Tuning a minibinder for a bacterial LysM protein

The target is a LysM domain-containing protein from Alphaproteobacteria.

Target sequence: MPSIITATSAKVITVTGGTLFALAQKYLGDASQWNRIAKFNGLTDPFLSGVVTLRLPPVDKNAGNGGILYG

Starting minibinder: SSSKSDKSFKELIKEVIKLLEKALKKAKKKPGAKKVKKDKKTQKKLKDLIKEMLEASSKNNELIGMAGLAAEPEAPIETVEKAIKKLKKAL

A model of the two together, with the target as the first chain:
């Protein structure tokens, strides 16, 4: 099973307040991927309080589509 | 018409659209505006609605992400317009 991408260290950022929506847009280019950041950091609330240090998952342009849009 | 839980996920979508459209209309009245600014009351209502959407569905991450980005205290006009379009399509 290939694991080439998983050998790369996760990028770490520190932010004060804000939301995972904004961070996903800024760092992953896709606000729909906010849940990837949440799960990667063990978070359930996309609204951040105080100073938070977060690990960012690797950029994946198709990952937002991997979250099922239910309509 | 006879649903027990009339405040469904779609009703939450409708409420978010209403608030975003009001904020968008207000922003467009200002010449040269590039962002939709929201007062604190609107920010709180949007935050609460988005939290309700999250509790109502685990399968709508793209829609919730777009709504959440548009709900930022200052979001680009294009972002808010795109979110409204996407939200309406989900109805």

All structures and outcomes here are computed predictions, not measurements.

1. What verdict would you give K51R/K59E? Neutral; predicted binding is flat. In the binder's second helix, arginine keeps K51's salt bridge to the target's D45 and its contact with target F47. Loop residue 59 only gives up a faint touch on target I68.

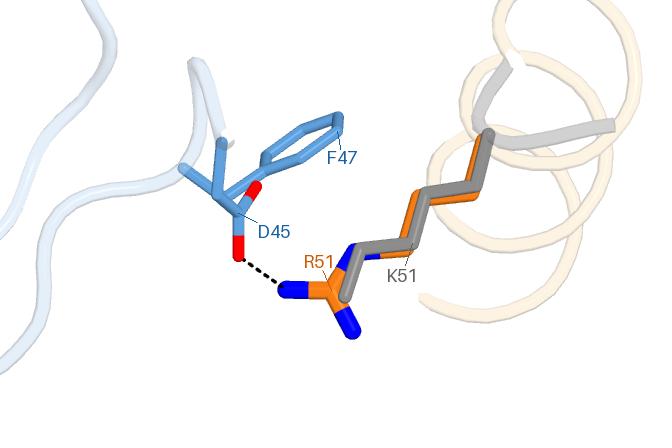
K51R beside target D45 and F47, with the old side chain gray, the new one orange and target residues blue. The close-ups each come from a single predicted structure, whose polar contacts are dashed; a bond that most other predictions lack is treated as absent in the text.

2. Which binds more tightly, K51R/E72T or the parent sequence? The parent, the model predicts. R51 behaves as before, so suspicion falls on loop position 72. Glutamate hydrogen-bonds to the target's T19, while the shorter threonine merely grazes T19 and A22.

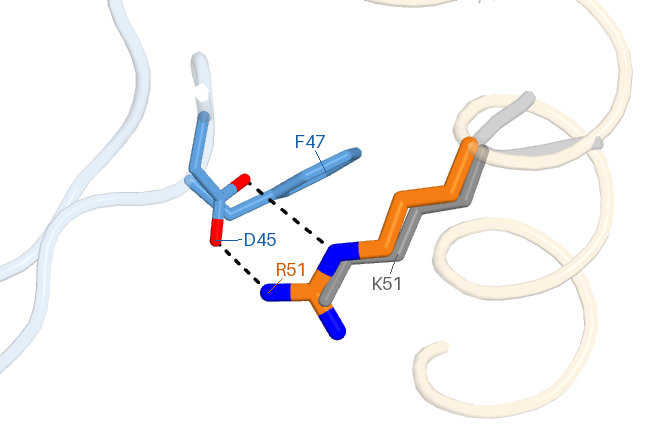
K51R with target D45 and F47.

3. Is I50F/N60D good or bad for binding? Bad, by prediction. In helix 2, phenylalanine meets the same target rings as isoleucine, F21 and F47, and loop residue 60 loses only a marginal contact. But binder K51 comes off target F47 and binder N61 off target N35, perhaps because the bulkier ring displaces its neighbours.

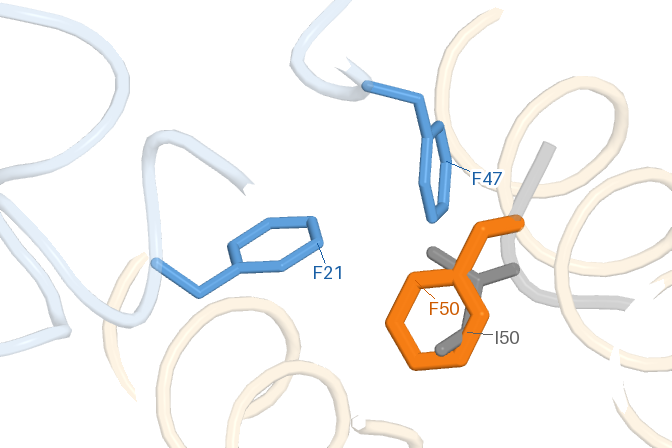
I50F with target F21 and F47.

4. How would you rate K51H/N61D? Favourable; predicted binding goes up. Histidine trades the salt bridge with target D45 for a hydrogen bond, and rests against both D45 and F47. In helix 3, aspartate keeps the backbone hydrogen bond to target W34 and adds a hydrogen bond to N35. Either replacement could be responsible, and this mutant becomes the parent sequence.

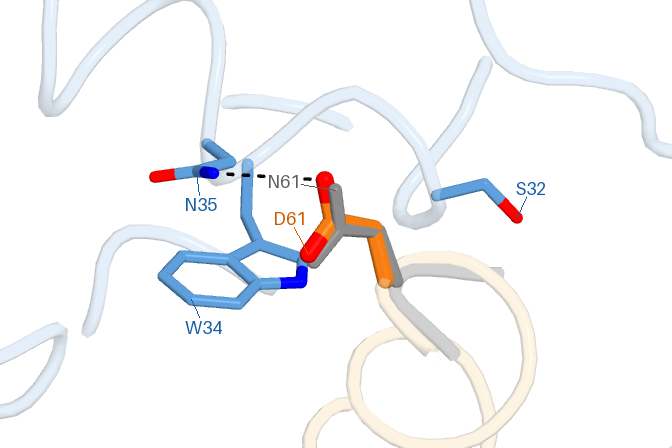
N61D with target S32, W34 and N35.

5. Does K47R/E72R or the parent sequence bind more tightly? The parent is expected to. In helix 2, R47 keeps lysine's contact with target F47 and gains a salt bridge to D45, while R72 leaves target T19 for F21 and Y70. The binder shifts, making some new contacts but pulling its I50 off target F21 and F47 and breaking H51's hydrogen bond to D45.

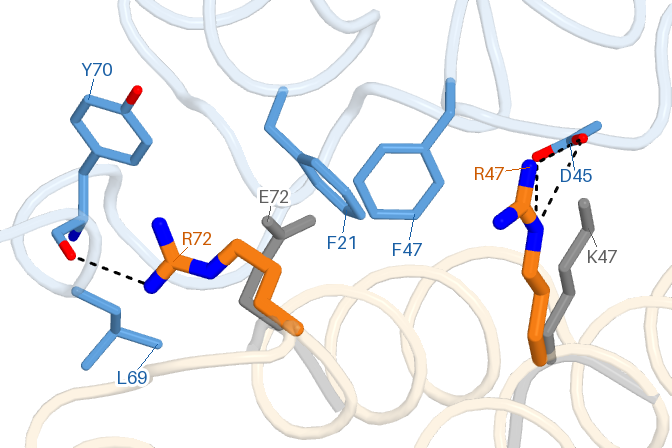
E72R and K47R near target F21, D45, F47, L69 and Y70, with the old binder laid onto the new pose.

6. Good or bad: D61Q/E72S? Bad for predicted binding. The longer Q61 still hydrogen-bonds to target W34 but leaves N35 for N65 and G66. S72 seems too short to reach target T19. Binder H51 also sits less closely against target D45, and binder I64 loses W34.

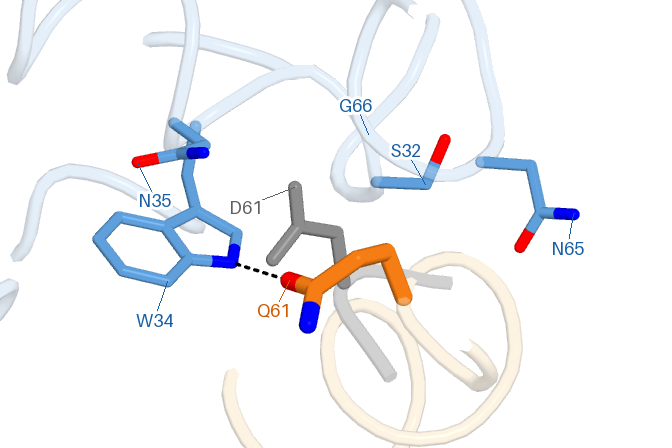
D61Q with target S32, W34, N35, N65 and G66.

7. What is your verdict on K47W/L69F? Very unfavourable; predicted binding falls sharply. W47 adds target T19 to its F47 contact, and F69, in helix 3, adds target A22 to F21, Q25 and A31. Yet binder H51 loses target D45 and binder I64 loses W34. The larger rings may gain their contacts at the expense of the surrounding fit.

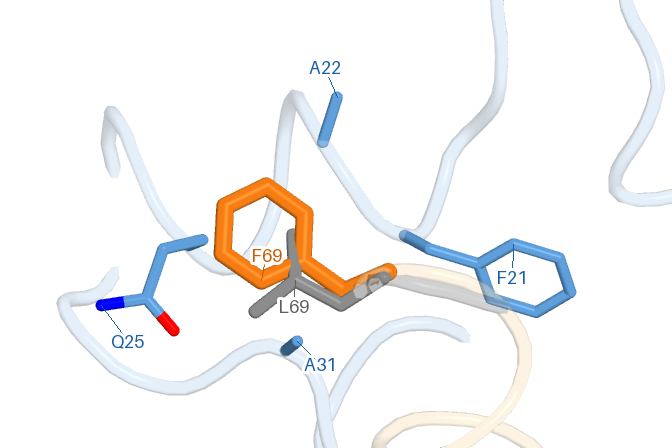
Binder L69F with target F21, A22, Q25 and A31.

8. Which is the tighter binder, K47R/E62M or the parent sequence? Neither; the predictions look equivalent. R47 lies against target F47 as lysine does, and M62, in helix 3, keeps target S32 while adding N65. Since arginine is tolerated at 47 here, E72R is the likelier culprit in mutant 5.

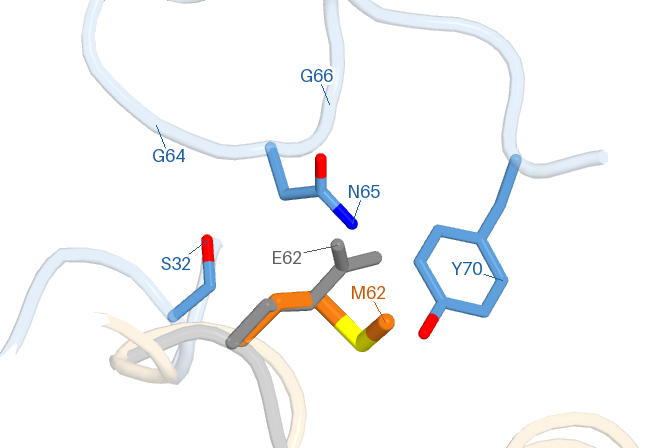
E62M with target S32, G64, N65, G66 and Y70.

9. Does G65L/E72Q help or hurt? It hurts predicted binding badly. The model cannot place this mutant reliably, so its contacts are unknown. In the parent sequence, G65 of helix 3 sits just within reach of target F21, A31 and W34, where leucine may not fit. Glutamine also removes the charge from the binder's partner for T19.

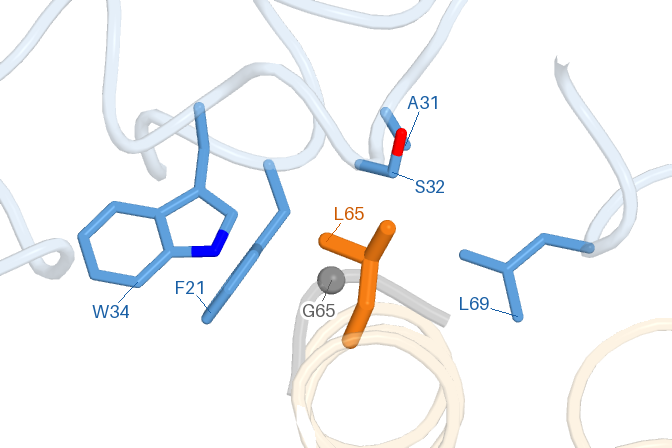
Binder G65L with target F21, A31, S32, W34 and L69.

10. How would you judge K47L/G65W? Strongly unfavourable; computed binding drops steeply. L47 only brushes target T19 and F47. W65 presses against target F21, A31, S32 and W34, but the binder shifts, and its L54 and D61 lose their respective contact and backbone hydrogen bond with W34. Tryptophan probably acts as a wedge where glycine allows a close approach.

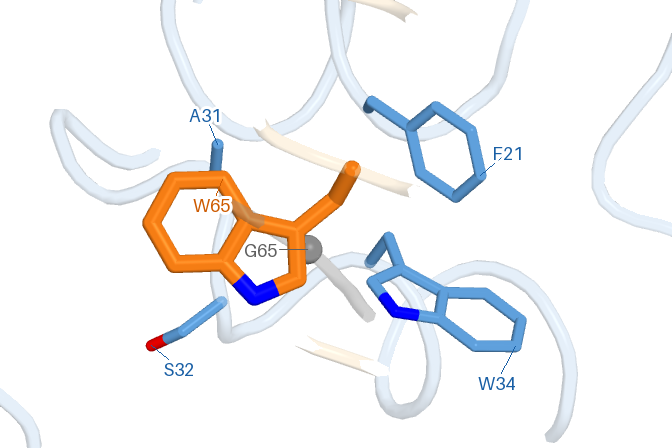
Binder G65W with target F21, A31, S32 and W34.

11. Compare K47Q/D61S with the parent sequence: which binds better? The parent, according to the model. Glutamine preserves the contact with target F47. Serine keeps the backbone hydrogen bond to target W34 but loses N35 altogether, which makes position 61 the more plausible cause.

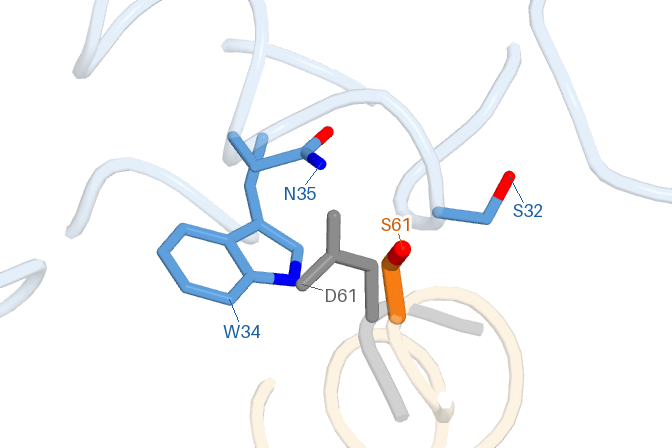
D61S with target S32, W34 and N35.

12. Is L54I/G65A good or bad? Neither, in the prediction. In helix 2, isoleucine covers target W34 and P46 just as leucine does, and alanine's small methyl group settles against target A31. Binder D61 loses its hydrogen bond to target N35, and E72 some contact with T19, at no evident net cost.

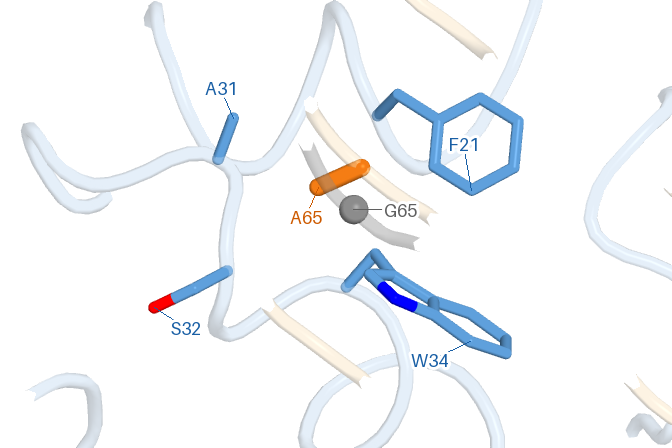
Binder G65A with target F21, A31, S32 and W34.

13. What verdict does I50Y/L54W earn? Very unfavourable; predicted binding plunges, and no dependable bound structure emerges. The original aliphatic side chains nestle against target rings, I50 against F21 and F47, and L54 against W34 and P46. Large aromatics at both positions probably overfill this surface.

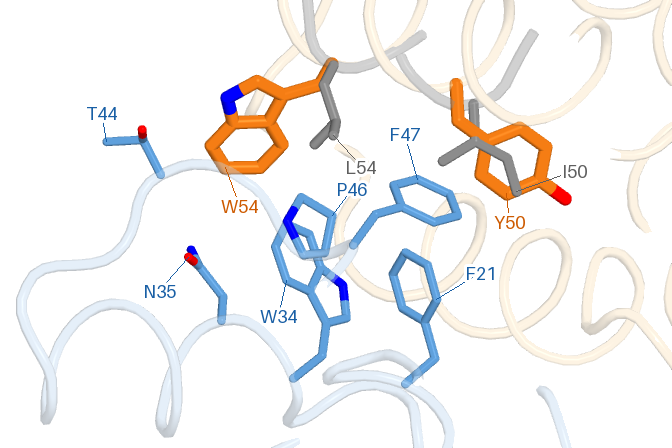
L54W and I50Y with target F21, W34, N35, T44, P46 and F47.

14. Which holds the target more tightly, K29A/K30A or the parent sequence? They are predicted to be about equal. These positions, in helix 1 and the following loop, make no lasting contact with the target as either lysine or alanine.

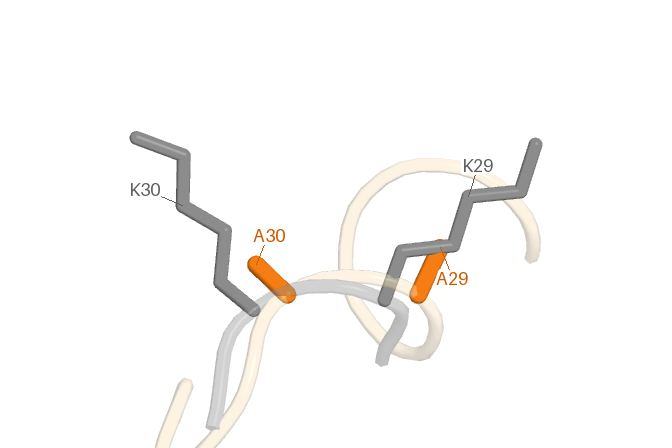
K29A and K30A, with no target residue close enough to draw.

15. Good or bad for binding: L54I/M66A? Good, the model predicts, and this mutant becomes the parent sequence. I54 again covers target W34 and P46, position 66 in helix 3 stays off the target, and binder D61 loses its hydrogen bond to N35. These contacts do not explain the gain. L54I is neutral alongside G65A, which hints at a role for M66A, but neither is tested alone.

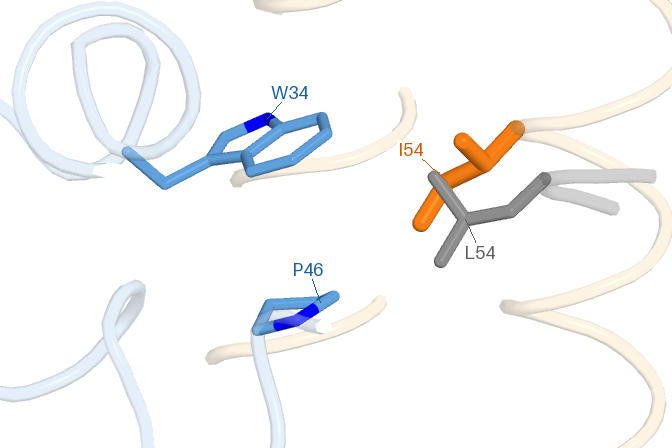
L54I with target W34 and P46.

16. How would you rate P76D/T79I? Neutral; expected binding holds level. Position 76, in a strand, and position 79, in helix 4, do not engage the target before or after replacement.

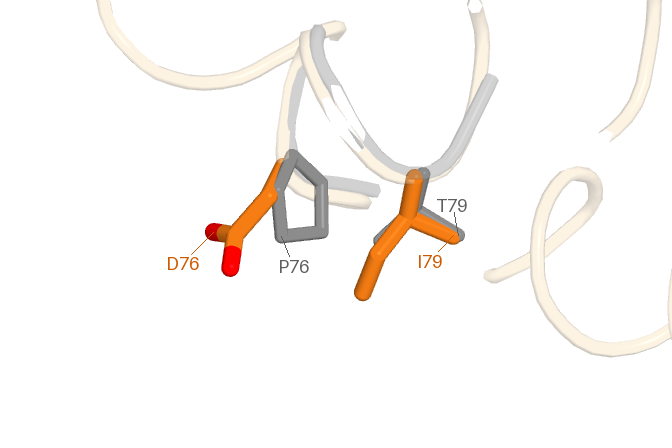
P76D and T79I, with no target residue near enough to show.

17. Does S5A/T79I or the parent sequence bind more tightly? Neither; they are modelled as roughly equivalent. Position 5 lies in a loop near the binder's N-terminus and, like 79, stays clear of the target with either side chain.

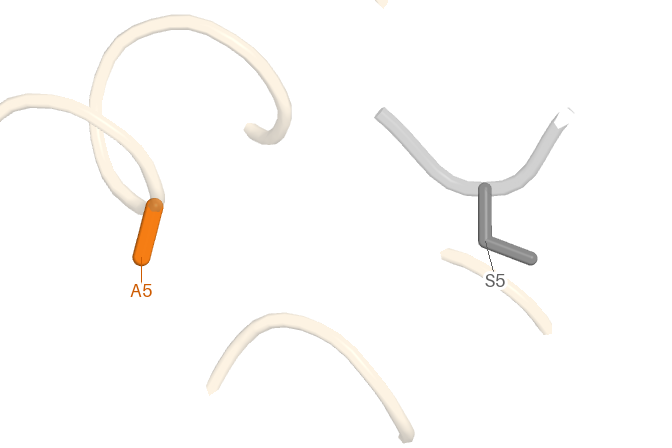
S5A, with the old binder laid onto the new pose and no target residue close enough to draw.

18. Is D61T/I64M good or bad? Very bad for predicted binding. Threonine keeps the backbone hydrogen bond to target W34 and adds one to S32's backbone, but no longer lies against W34 and N35. In helix 3, I64 bridges target F21 and W34, whereas the flexible methionine holds only W34. Binder E72 also loosens against target T19. Both replacements may contribute.

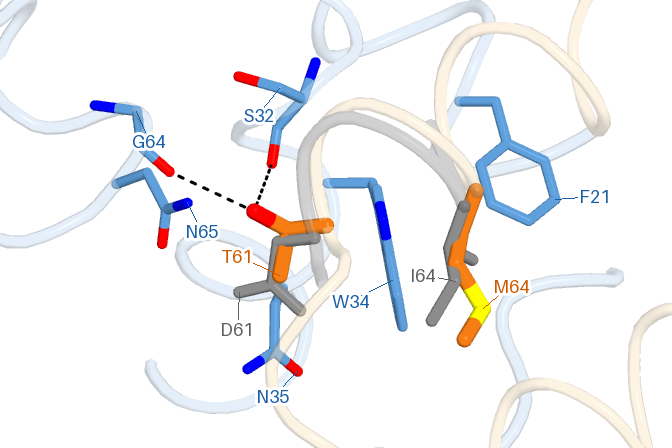
D61T and I64M with target F21, S32, W34, N35, G64 and N65.

19. What verdict would you give E62G/E72R? Strongly unfavourable; predicted binding falls far, and the binder's placement is uncertain. Glycine removes a side chain that touches target S32 and hydrogen-bonds to N65, and it may weaken helix 3. Arginine reverses the charge of the residue that bonds to target T19.

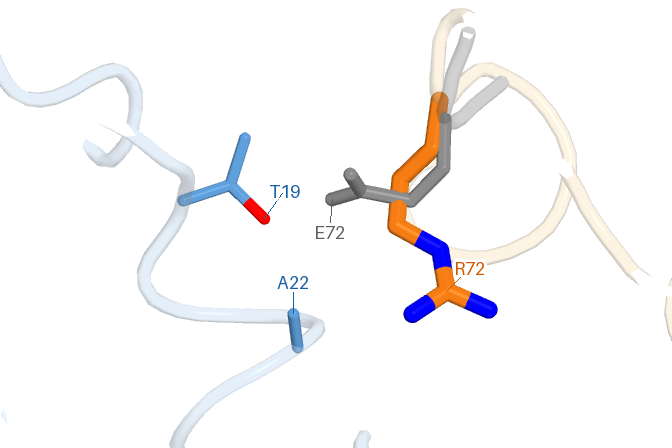
E72R near target T19 and A22, with the mutant laid onto the parent's pose.

The best design overall is mutant 15, which carries K51H/L54I/N61D/M66A. It is predicted to bind better than the starting minibinder, with a confidently modelled interface.

Final sequence: SSSKSDKSFKELIKEVIKLLEKALKKAKKKPGAKKVKKDKKTQKKLKDLIHEMIEASSKNDELIGAAGLAAEPEAPIETVEKAIKKLKKAL

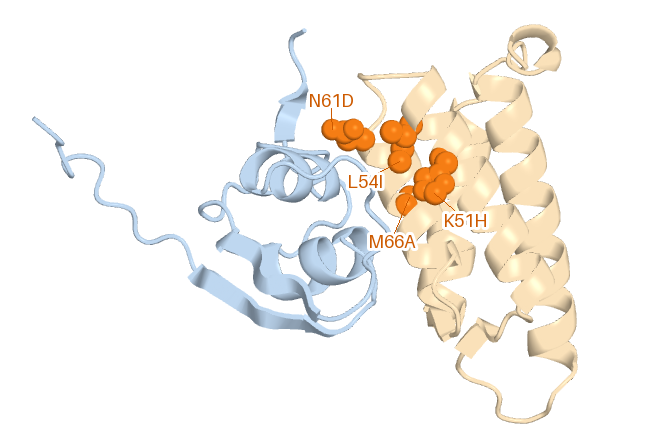
The final complex, with the target pale blue, the binder pale orange and side chains that differ from the start as orange spheres.

So what does this target want? The predictions favor medium-sized aliphatic side chains against its exposed rings: binder I50 on target F21 and F47, isoleucine or leucine at 54 on W34 and P46, I64 between F21 and W34, and L69 on F21, Q25 and A31. Binder position 65 does best small, as glycine or alanine.

Around that core, the predictions favor histidine at binder 51 facing target D45 and F47, together with aspartate at 61 beside W34 and N35. They also favor glutamate at 72 for its hydrogen bond to target T19, since every mutant that replaces it fares worse. Binder 47 accepts lysine or arginine against target F47, and 62 accepts glutamate or methionine near S32 and N65.

Replacements come in pairs, so individual preferences remain inferences. Still, the predictions argue against bulky additions at binder 47, 50, 54, 65 and 69, against glutamine, serine or threonine at 61, and against methionine at 64 or glycine at 62.